Target, the bacterial ribosome-associated translation inhibitor RaiA: MEFTLTTRHFQPTETLRSRIEKHMEKLDRFNSLIQHVEVILDLDGNMRKAEIVLKTKKNIITAKATNHDPYTAFDQAYKKLKSQLVKLDDRIREHNGK

Starting design, a 91-residue minibinder: MKVDATYRFSKKGLGPTITFESGDILTIEVEMEDGSDISNKIVDDILNAVNEVAEKAKSAEEFLSLLKSKVEEIEKKSGKKLKYEFELKKN

Co-folded model of the target and the binder:
Amino acid sequence: MEFTLTTRHFQPTETLRSRIEKHMEKLDRFNSLIQHVEVILDLDGNMRKAEIVLKTKKNIITAKATNHDPYTAFDQAYKKLKSQLVKLDDRIREHNGK
Amino acid sequence: MKVDATYRFSKKGLGPTITFESGDILTIEVEMEDGSDISNKIVDDILNAVNEVAEKAKSAEEFLSLLKSKVEEIEKKSGKKLKYEFELKKN
């Protein structure tokens, strides 16, 4: 799956990139729905902010989290995003019913 | 030096965009020359190269020069041919 990673005020490590990629691979079952995924990580003072923007044909799903640990911030945002994506997929399947 | 980075990651390659405090923008595109999927080792080596250059470079021009050298070194060590482009847009 193709994704964009934007980091502000810090540089990502191999470990962070690998963690993000493995989480994105878990979304591959929704690959036909997903057009674009953007991961935005920012260091603001002592806090790490994570935002994930997922675009489909008709919808934009956004999830955000903040934590002192960038890995935790990303994981929390991802969990919220995946929950929203599952709900969206269910709605689309119900609508298309066919 | 302090930079902001945006990375586009795909199976085919990566496209870093480096934004400097000056407003200069360095765009890099890297893929396998033969069109095969790029290995995680090469992707991670390039990511590490950007981080190393960011610690040493004092200008966008020096950043470009140092990064270009590191990408050429990564290509040689991999034993594979890369297709890469660098573009520096001055503010």
């Amino acid at each position: 799956m193709e994704f964009t990673l934007t980091t502000r005020h810090f540089q990502p490590t191999e470990t962070l990139r690998s963690r993000i990629e493995k989480h994105m691979e878990k979304l591959d079952r929704f690959n036909s729905l997903i057009q674009h995924v953007e991961v935005i990580l920012d260091l603001d003072g002592n806090m790490r902010k994570a935002e994930i923007v997922l675009k489909t044909k008709k919808n934009i799903i956004t999830a955000k989290a903040t934590n002192h640990d960038p890995y935790t911030a990303f994981d929390q945002a991802y969990k919220k995003l995946k929950s929203q994506l599952v709900k969206l997929d269910d709605r689309i399947r119900e609508h298309n019913g066919k | 030096m302090k930079v902001d980075a945006t990375y586009r990651f795909s199976k085919k390659g990566l496209g870093p965009t480096i934004t400097f405090e000056s407003g200069d923008i360095l765009t890099i595109e890297v893929e396998m020359e033969d069109g095969s999927d790029i290995s995680n080792k090469i992707v991670d080596d390039i990511l590490n190269a950007v981080n190393e250059v960011a610690e040493k470079a004092k200008s966008a021009e020096e950043f470009l020069s140092l990064l270009k050298s590191k990408v050429e070194e990564i290509e040689k060590k991999s034993g594979k041919k890369l297709k890469y482009e660098f573009e520096l847009k001055k503010n």

The site spans RaiA's N-terminal strand, the following loop and the start of a helix. The binder pairs its first strand with RaiA's and rests its first helix against target Q11 through R17. All structures and binding outcomes here are computed, not measured.

## Trial 1

Q: Binder D4 touches target R8, while binder F9 pairs backbones with F3 and packs against F3, L5 and R17. What follows from D to L at position 4 and F to P at position 9?

A: Predicted affinity is much lower, and the model cannot place the binder reliably. Proline lacks a backbone NH and probably disrupts strand pairing, though either mutation could contribute.

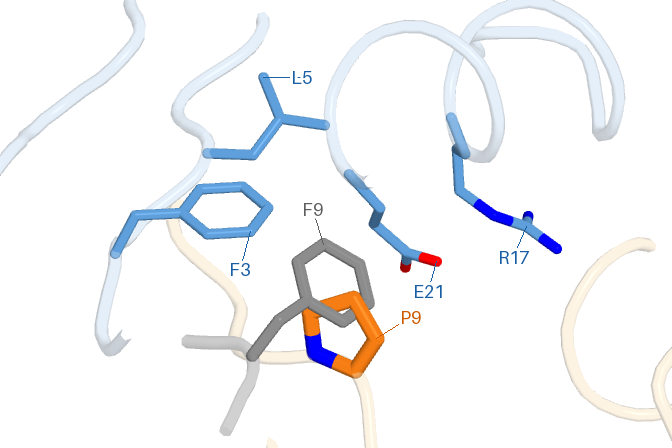
F to P at position 9 near target F3, L5 and R17, with the old side chain gray, the new orange and the target blue. Only one of the repeated predictions is pictured each time, with dashes for its possible hydrogen bonds; some don't hold up in repeat predictions, and the text doesn't count them.

## Trial 2

Q: Binder A5 pairs with target T7, and binder Y84 has no lasting target contact. What about A to P at position 5 with Y to F at position 84?

A: Predicted affinity is much higher, and this becomes the incumbent. The strand pairing slides by two residues: binder P5 now pairs with target H9, binder Y7 with T7, and binder F9 with L5. Y7 also gains contacts with target F10 and Q11, while bonds from binder V3 and T6 disappear. F84 stays off the interface. The new alignment plausibly explains the gain, but neither mutation is tested alone.

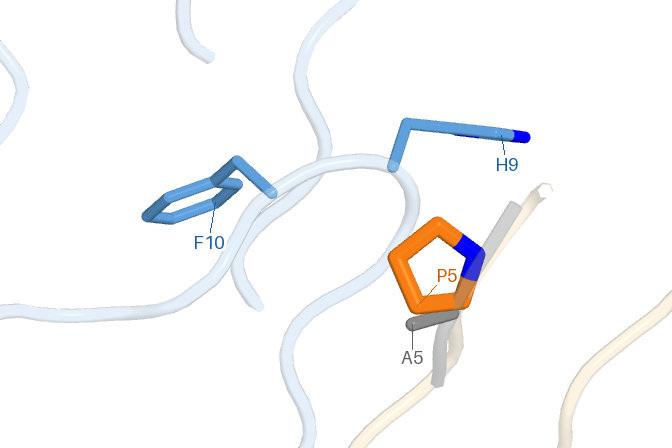
A to P at position 5 near target H9 and F10, with the old binder overlaid on the new pose.

## Trial 3

Q: Binder V43 grazes target R17. What does V to A at position 43 do?

A: It lowers predicted affinity. Alanine loses that faint contact, and its smaller size may also loosen packing around the binder's helix.

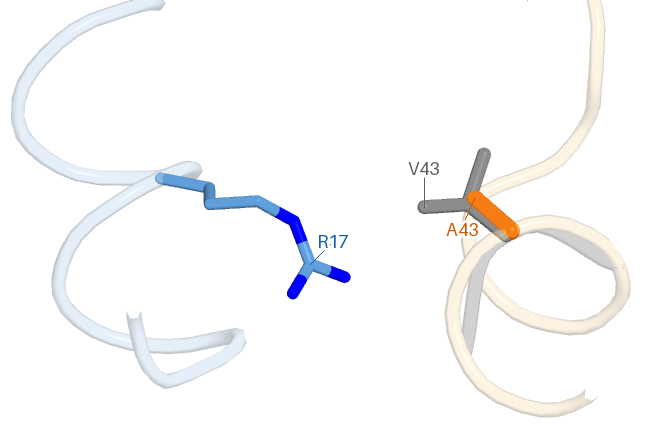
V to A at position 43, beside target R17.

## Trial 4

Q: Neither binder K11 nor G13 holds a target contact. How do K to G at position 11 and G to K at position 13 fare?

A: Predicted affinity falls sharply. The new residues make no lasting contacts either, so the interface offers no explanation. The turn into the binder's second strand may need glycine's flexibility at 13.

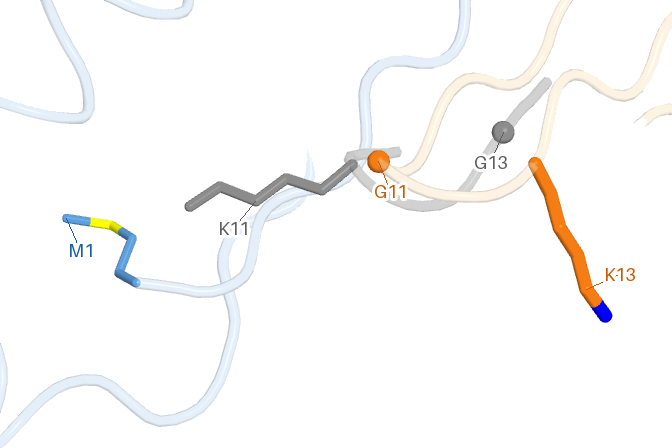
K to G at position 11 and G to K at position 13, with target M1.

## Trial 5

Q: Binder F9 now packs against target L5, P12 and R17, and binder L47 against Q11, which also hydrogen-bonds to L47's backbone. What comes of F to H at position 9 and L to I at position 47?

A: The pair gives much lower predicted affinity. Binder H9 keeps its strand pairing but loses its packing, I47 loses the hydrogen bond, and Y7 lets go of target F10 and its bond to Q11. Histidine may be too polar here, or isoleucine the wrong shape.

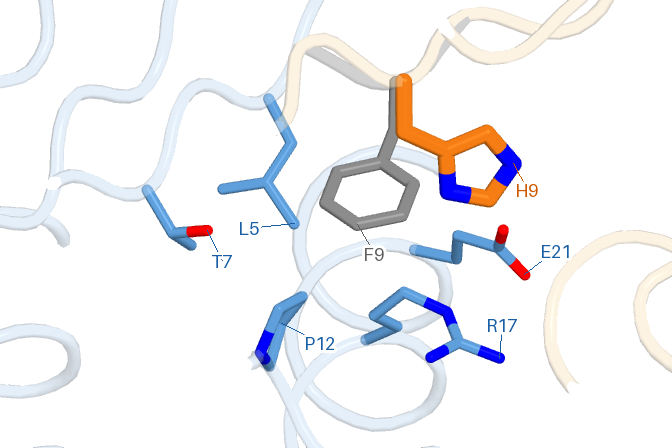
F to H at position 9, among target L5, P12 and R17.

## Trial 6

Q: Binder S10 brushes target F3, and binder K11 has no regular partner. What happens with S to W at position 10 and K to Y at position 11?

A: Predicted affinity is far lower, with no dependable binding pose. Two bulky rings may crowd the end of the paired strand.

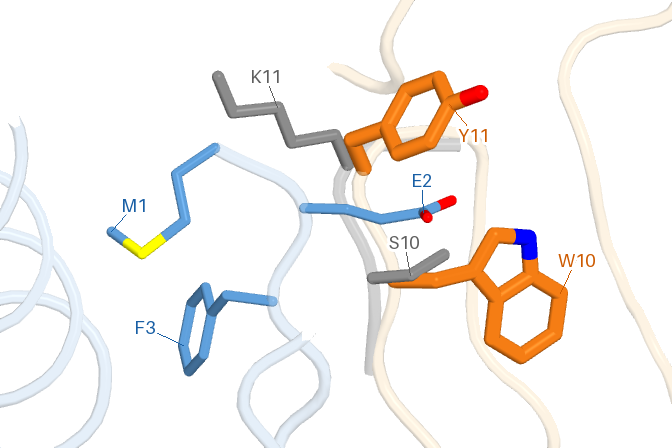
S to W at position 10 and K to Y at position 11, overlaid on the earlier pose near target M1, E2 and F3.

## Trial 7

Q: Binder K56, in the first helix, makes no lasting target contact. Does K to S at position 56 matter?

A: Predicted affinity is essentially unchanged, and the incumbent stays. Serine is likewise out of contact.

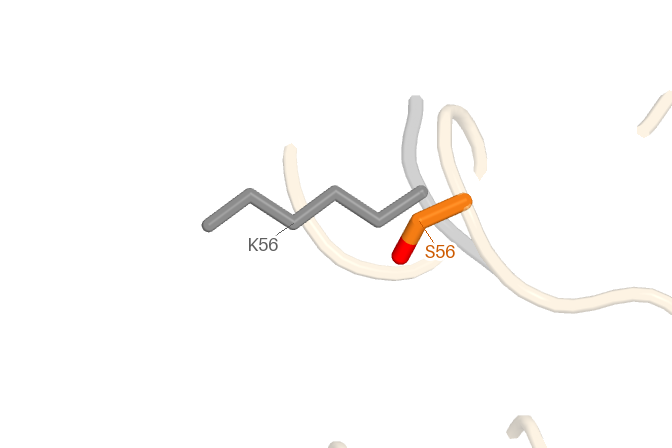
K to S at position 56, with no target residue nearby.

## Trial 8

Q: Binder P5 pairs with and leans on target H9, while binder F9 packs against L5, P12 and R17. What about P to L at position 5 and F to L at position 9?

A: Predicted affinity holds about level, so the incumbent remains. Both leucines keep the backbone pairing, so this alignment does not require proline. Binder L9 packs only against R17, but binder Y7 picks up target P12 and binder K11 reaches E2, perhaps compensating.

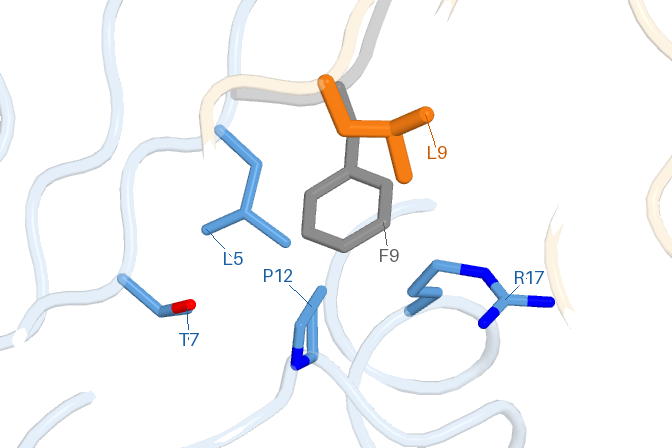
F to L at position 9, among target L5, P12 and R17.

## Trial 9

Q: Binder N40 lightly touches target E14 and R17. How does N to D at position 40 fare?

A: There is little change in predicted affinity, and the mutation is not kept. D40 packs against E14, but the like charges may cancel any benefit.

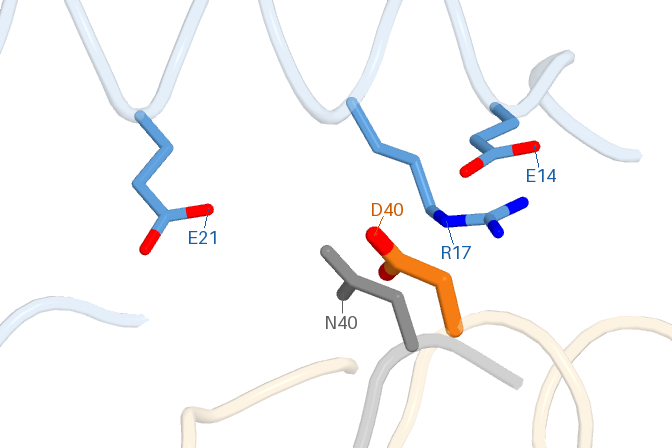
N to D at position 40, near target E14 and R17.

## Trial 10

Q: Binder L47 rests against target Q11. What does L to R at position 47 do?

A: Predicted affinity drops steeply, and the pose becomes uncertain. A long, charged side chain probably suits this spot poorly, especially with target R17 nearby.

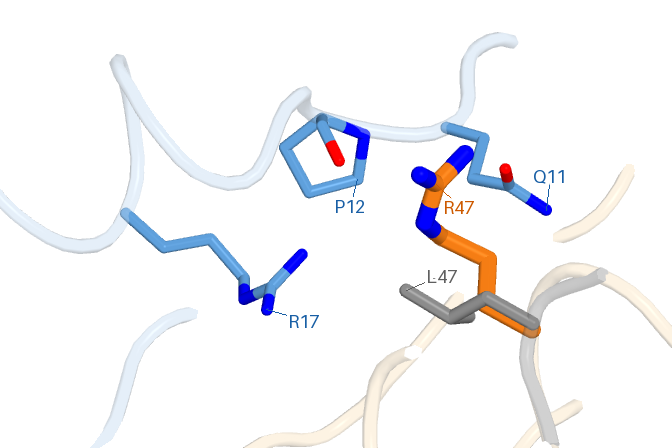
L to R at position 47, overlaid on the earlier pose near target Q11, P12 and R17.

## Trial 11

Q: Binder K11 sits in a loop without a steady partner. What follows from K to R at position 11?

A: Predicted affinity stays about the same, leaving the incumbent in place. R11 forms a salt bridge with target E2, but such peripheral pairs often add little because water competes for both charges.

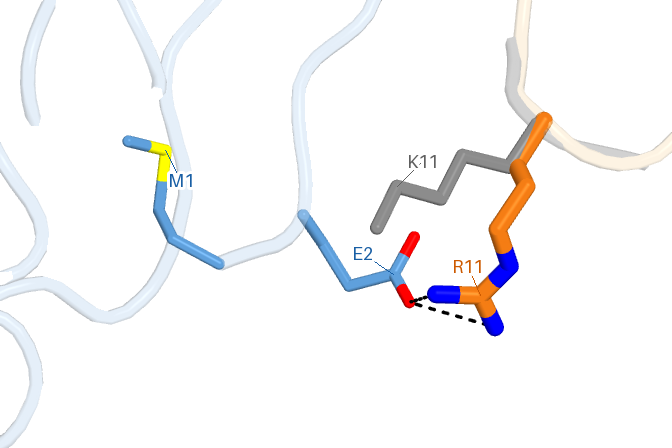
K to R at position 11, near target M1 and E2.

## Trial 12

Q: Binder L47 meets target Q11 through both packing and a hydrogen bond. What about L to A at position 47?

A: Predicted affinity is much lower, and no convincing pose emerges. Alanine is nonpolar but probably too small to fill leucine's space.

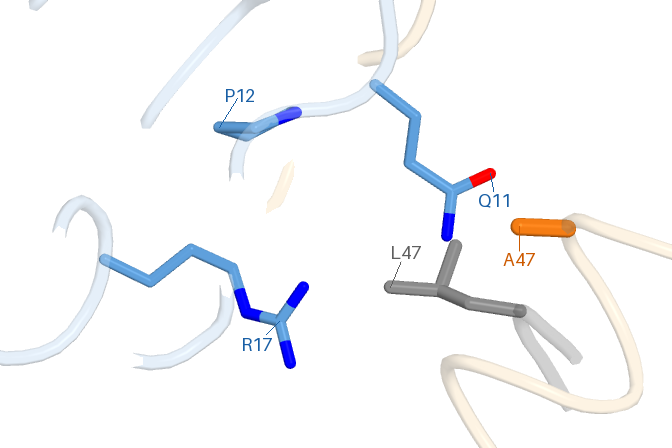
L to A at position 47, near target Q11, P12 and R17.

## Trial 13

Q: Starting again from binder L47 against target Q11, how does L to S at position 47 fare?

A: The result is far lower predicted affinity and an unreliable pose. Serine is small and polar, so it presumably cannot replace leucine's packing.

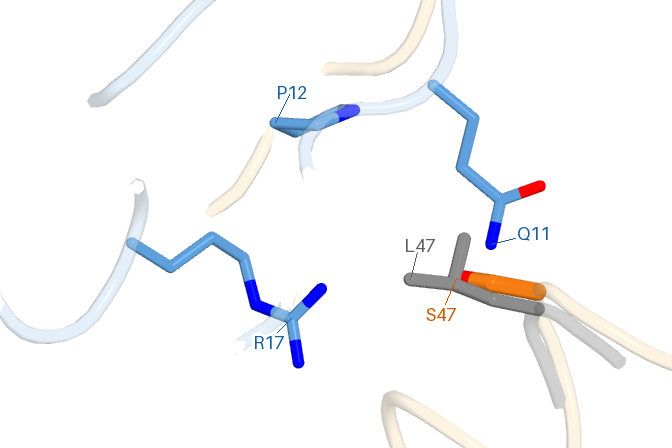
L to S at position 47, near target Q11, P12 and R17.

## Trial 14

Q: Binder N51 hydrogen-bonds to target Q11, and binder V71 lies off the interface. What comes of N to Q at position 51 and V to I at position 71?

A: Predicted affinity barely moves, and neither mutation is kept. Q51 trades the hydrogen bond for packing, binder P5 gains contact with target F10, and I71 remains uninvolved. That particular bond seems replaceable.

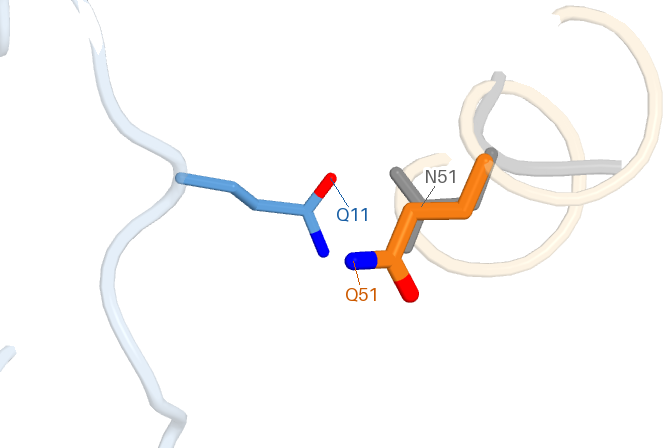
N to Q at position 51, beside target Q11.

## Trial 15

Q: Binder P16, in the second strand, has no lasting target contact. What does P to I at position 16 do?

A: Predicted affinity is higher, making this the incumbent. I16 makes no steady contact either. Binder D4 gains a hydrogen bond to target H9, but that bond also appears in several trials that bring no improvement. More likely, strand-favoring isoleucine steadies the binder's own sheet.

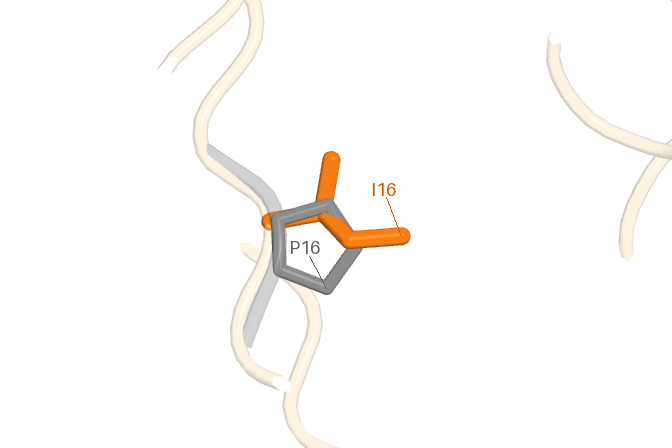
P to I at position 16, with no target residue nearby.

## Trial 16

Q: Binder R8 skims target L5 and T6, and binder L47 packs against Q11. What happens with R to K at position 8 and L to Y at position 47?

A: Predicted affinity is lower. K8 makes only glancing contacts. Y47 keeps its hold on Q11 and reaches target P12, which binder F9 loses, while binder N40 gains bonds to E14 and R17. The larger ring may displace F9, though the two mutations cannot be separated.

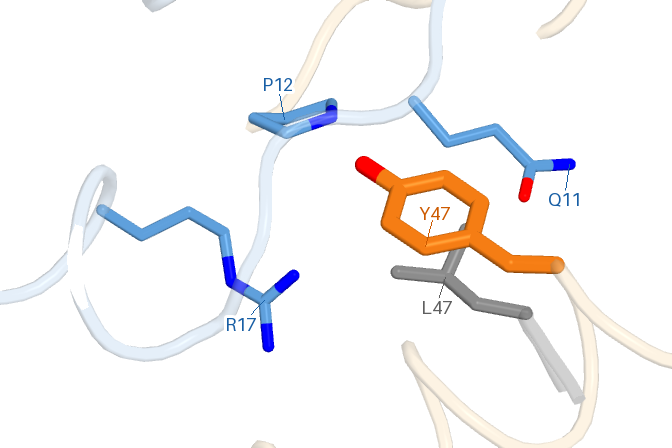
L to Y at position 47, near target Q11, P12 and R17.

## What RaiA wants

The best design comes from trial 15 and carries A to P at position 5, P to I at position 16 and Y to F at position 84. Its modelled interface is confident, and its predicted affinity is much higher than the starting design's.

Final design: MKVDPTYRFSKKGLGITITFESGDILTIEVEMEDGSDISNKIVDDILNAVNEVAEKAKSAEEFLSLLKSKVEEIEKKSGKKLKFEFELKKN

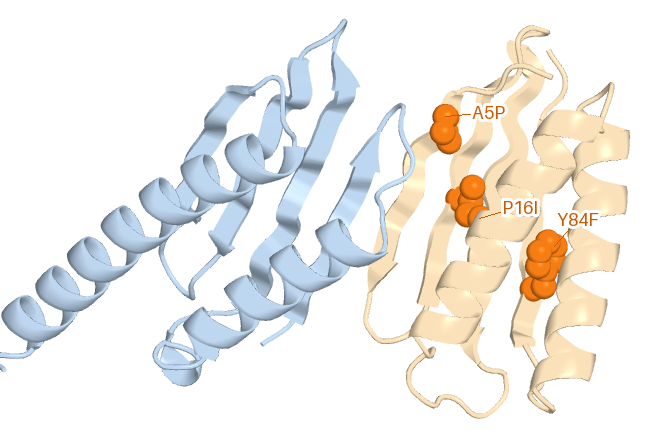
The final complex, with the target pale blue, the binder pale orange and the mutated side chains as orange spheres.

The predictions favor a strand whose positions 5, 7 and 9 pair with target H9, T7 and L5. Position 9 suits a hydrophobic side chain, phenylalanine or possibly leucine. Binder Y7 against target F10 and Q11, and binder D44 in a salt bridge with R17, also carry the interface, though neither is mutated here.

On the helix, the predictions favor leucine at 47 over small, polar or charged replacements, valine over alanine at 43, and an amide at 51 facing target Q11. Behind the interface, they prefer isoleucine to proline at 16. Added charge contacts at 11 or 40 bring no predicted gain. On the evidence of paired mutations, they also argue against proline or histidine at 9, bulky rings at 10 and 11 together, and moving the glycine from 13 to 11.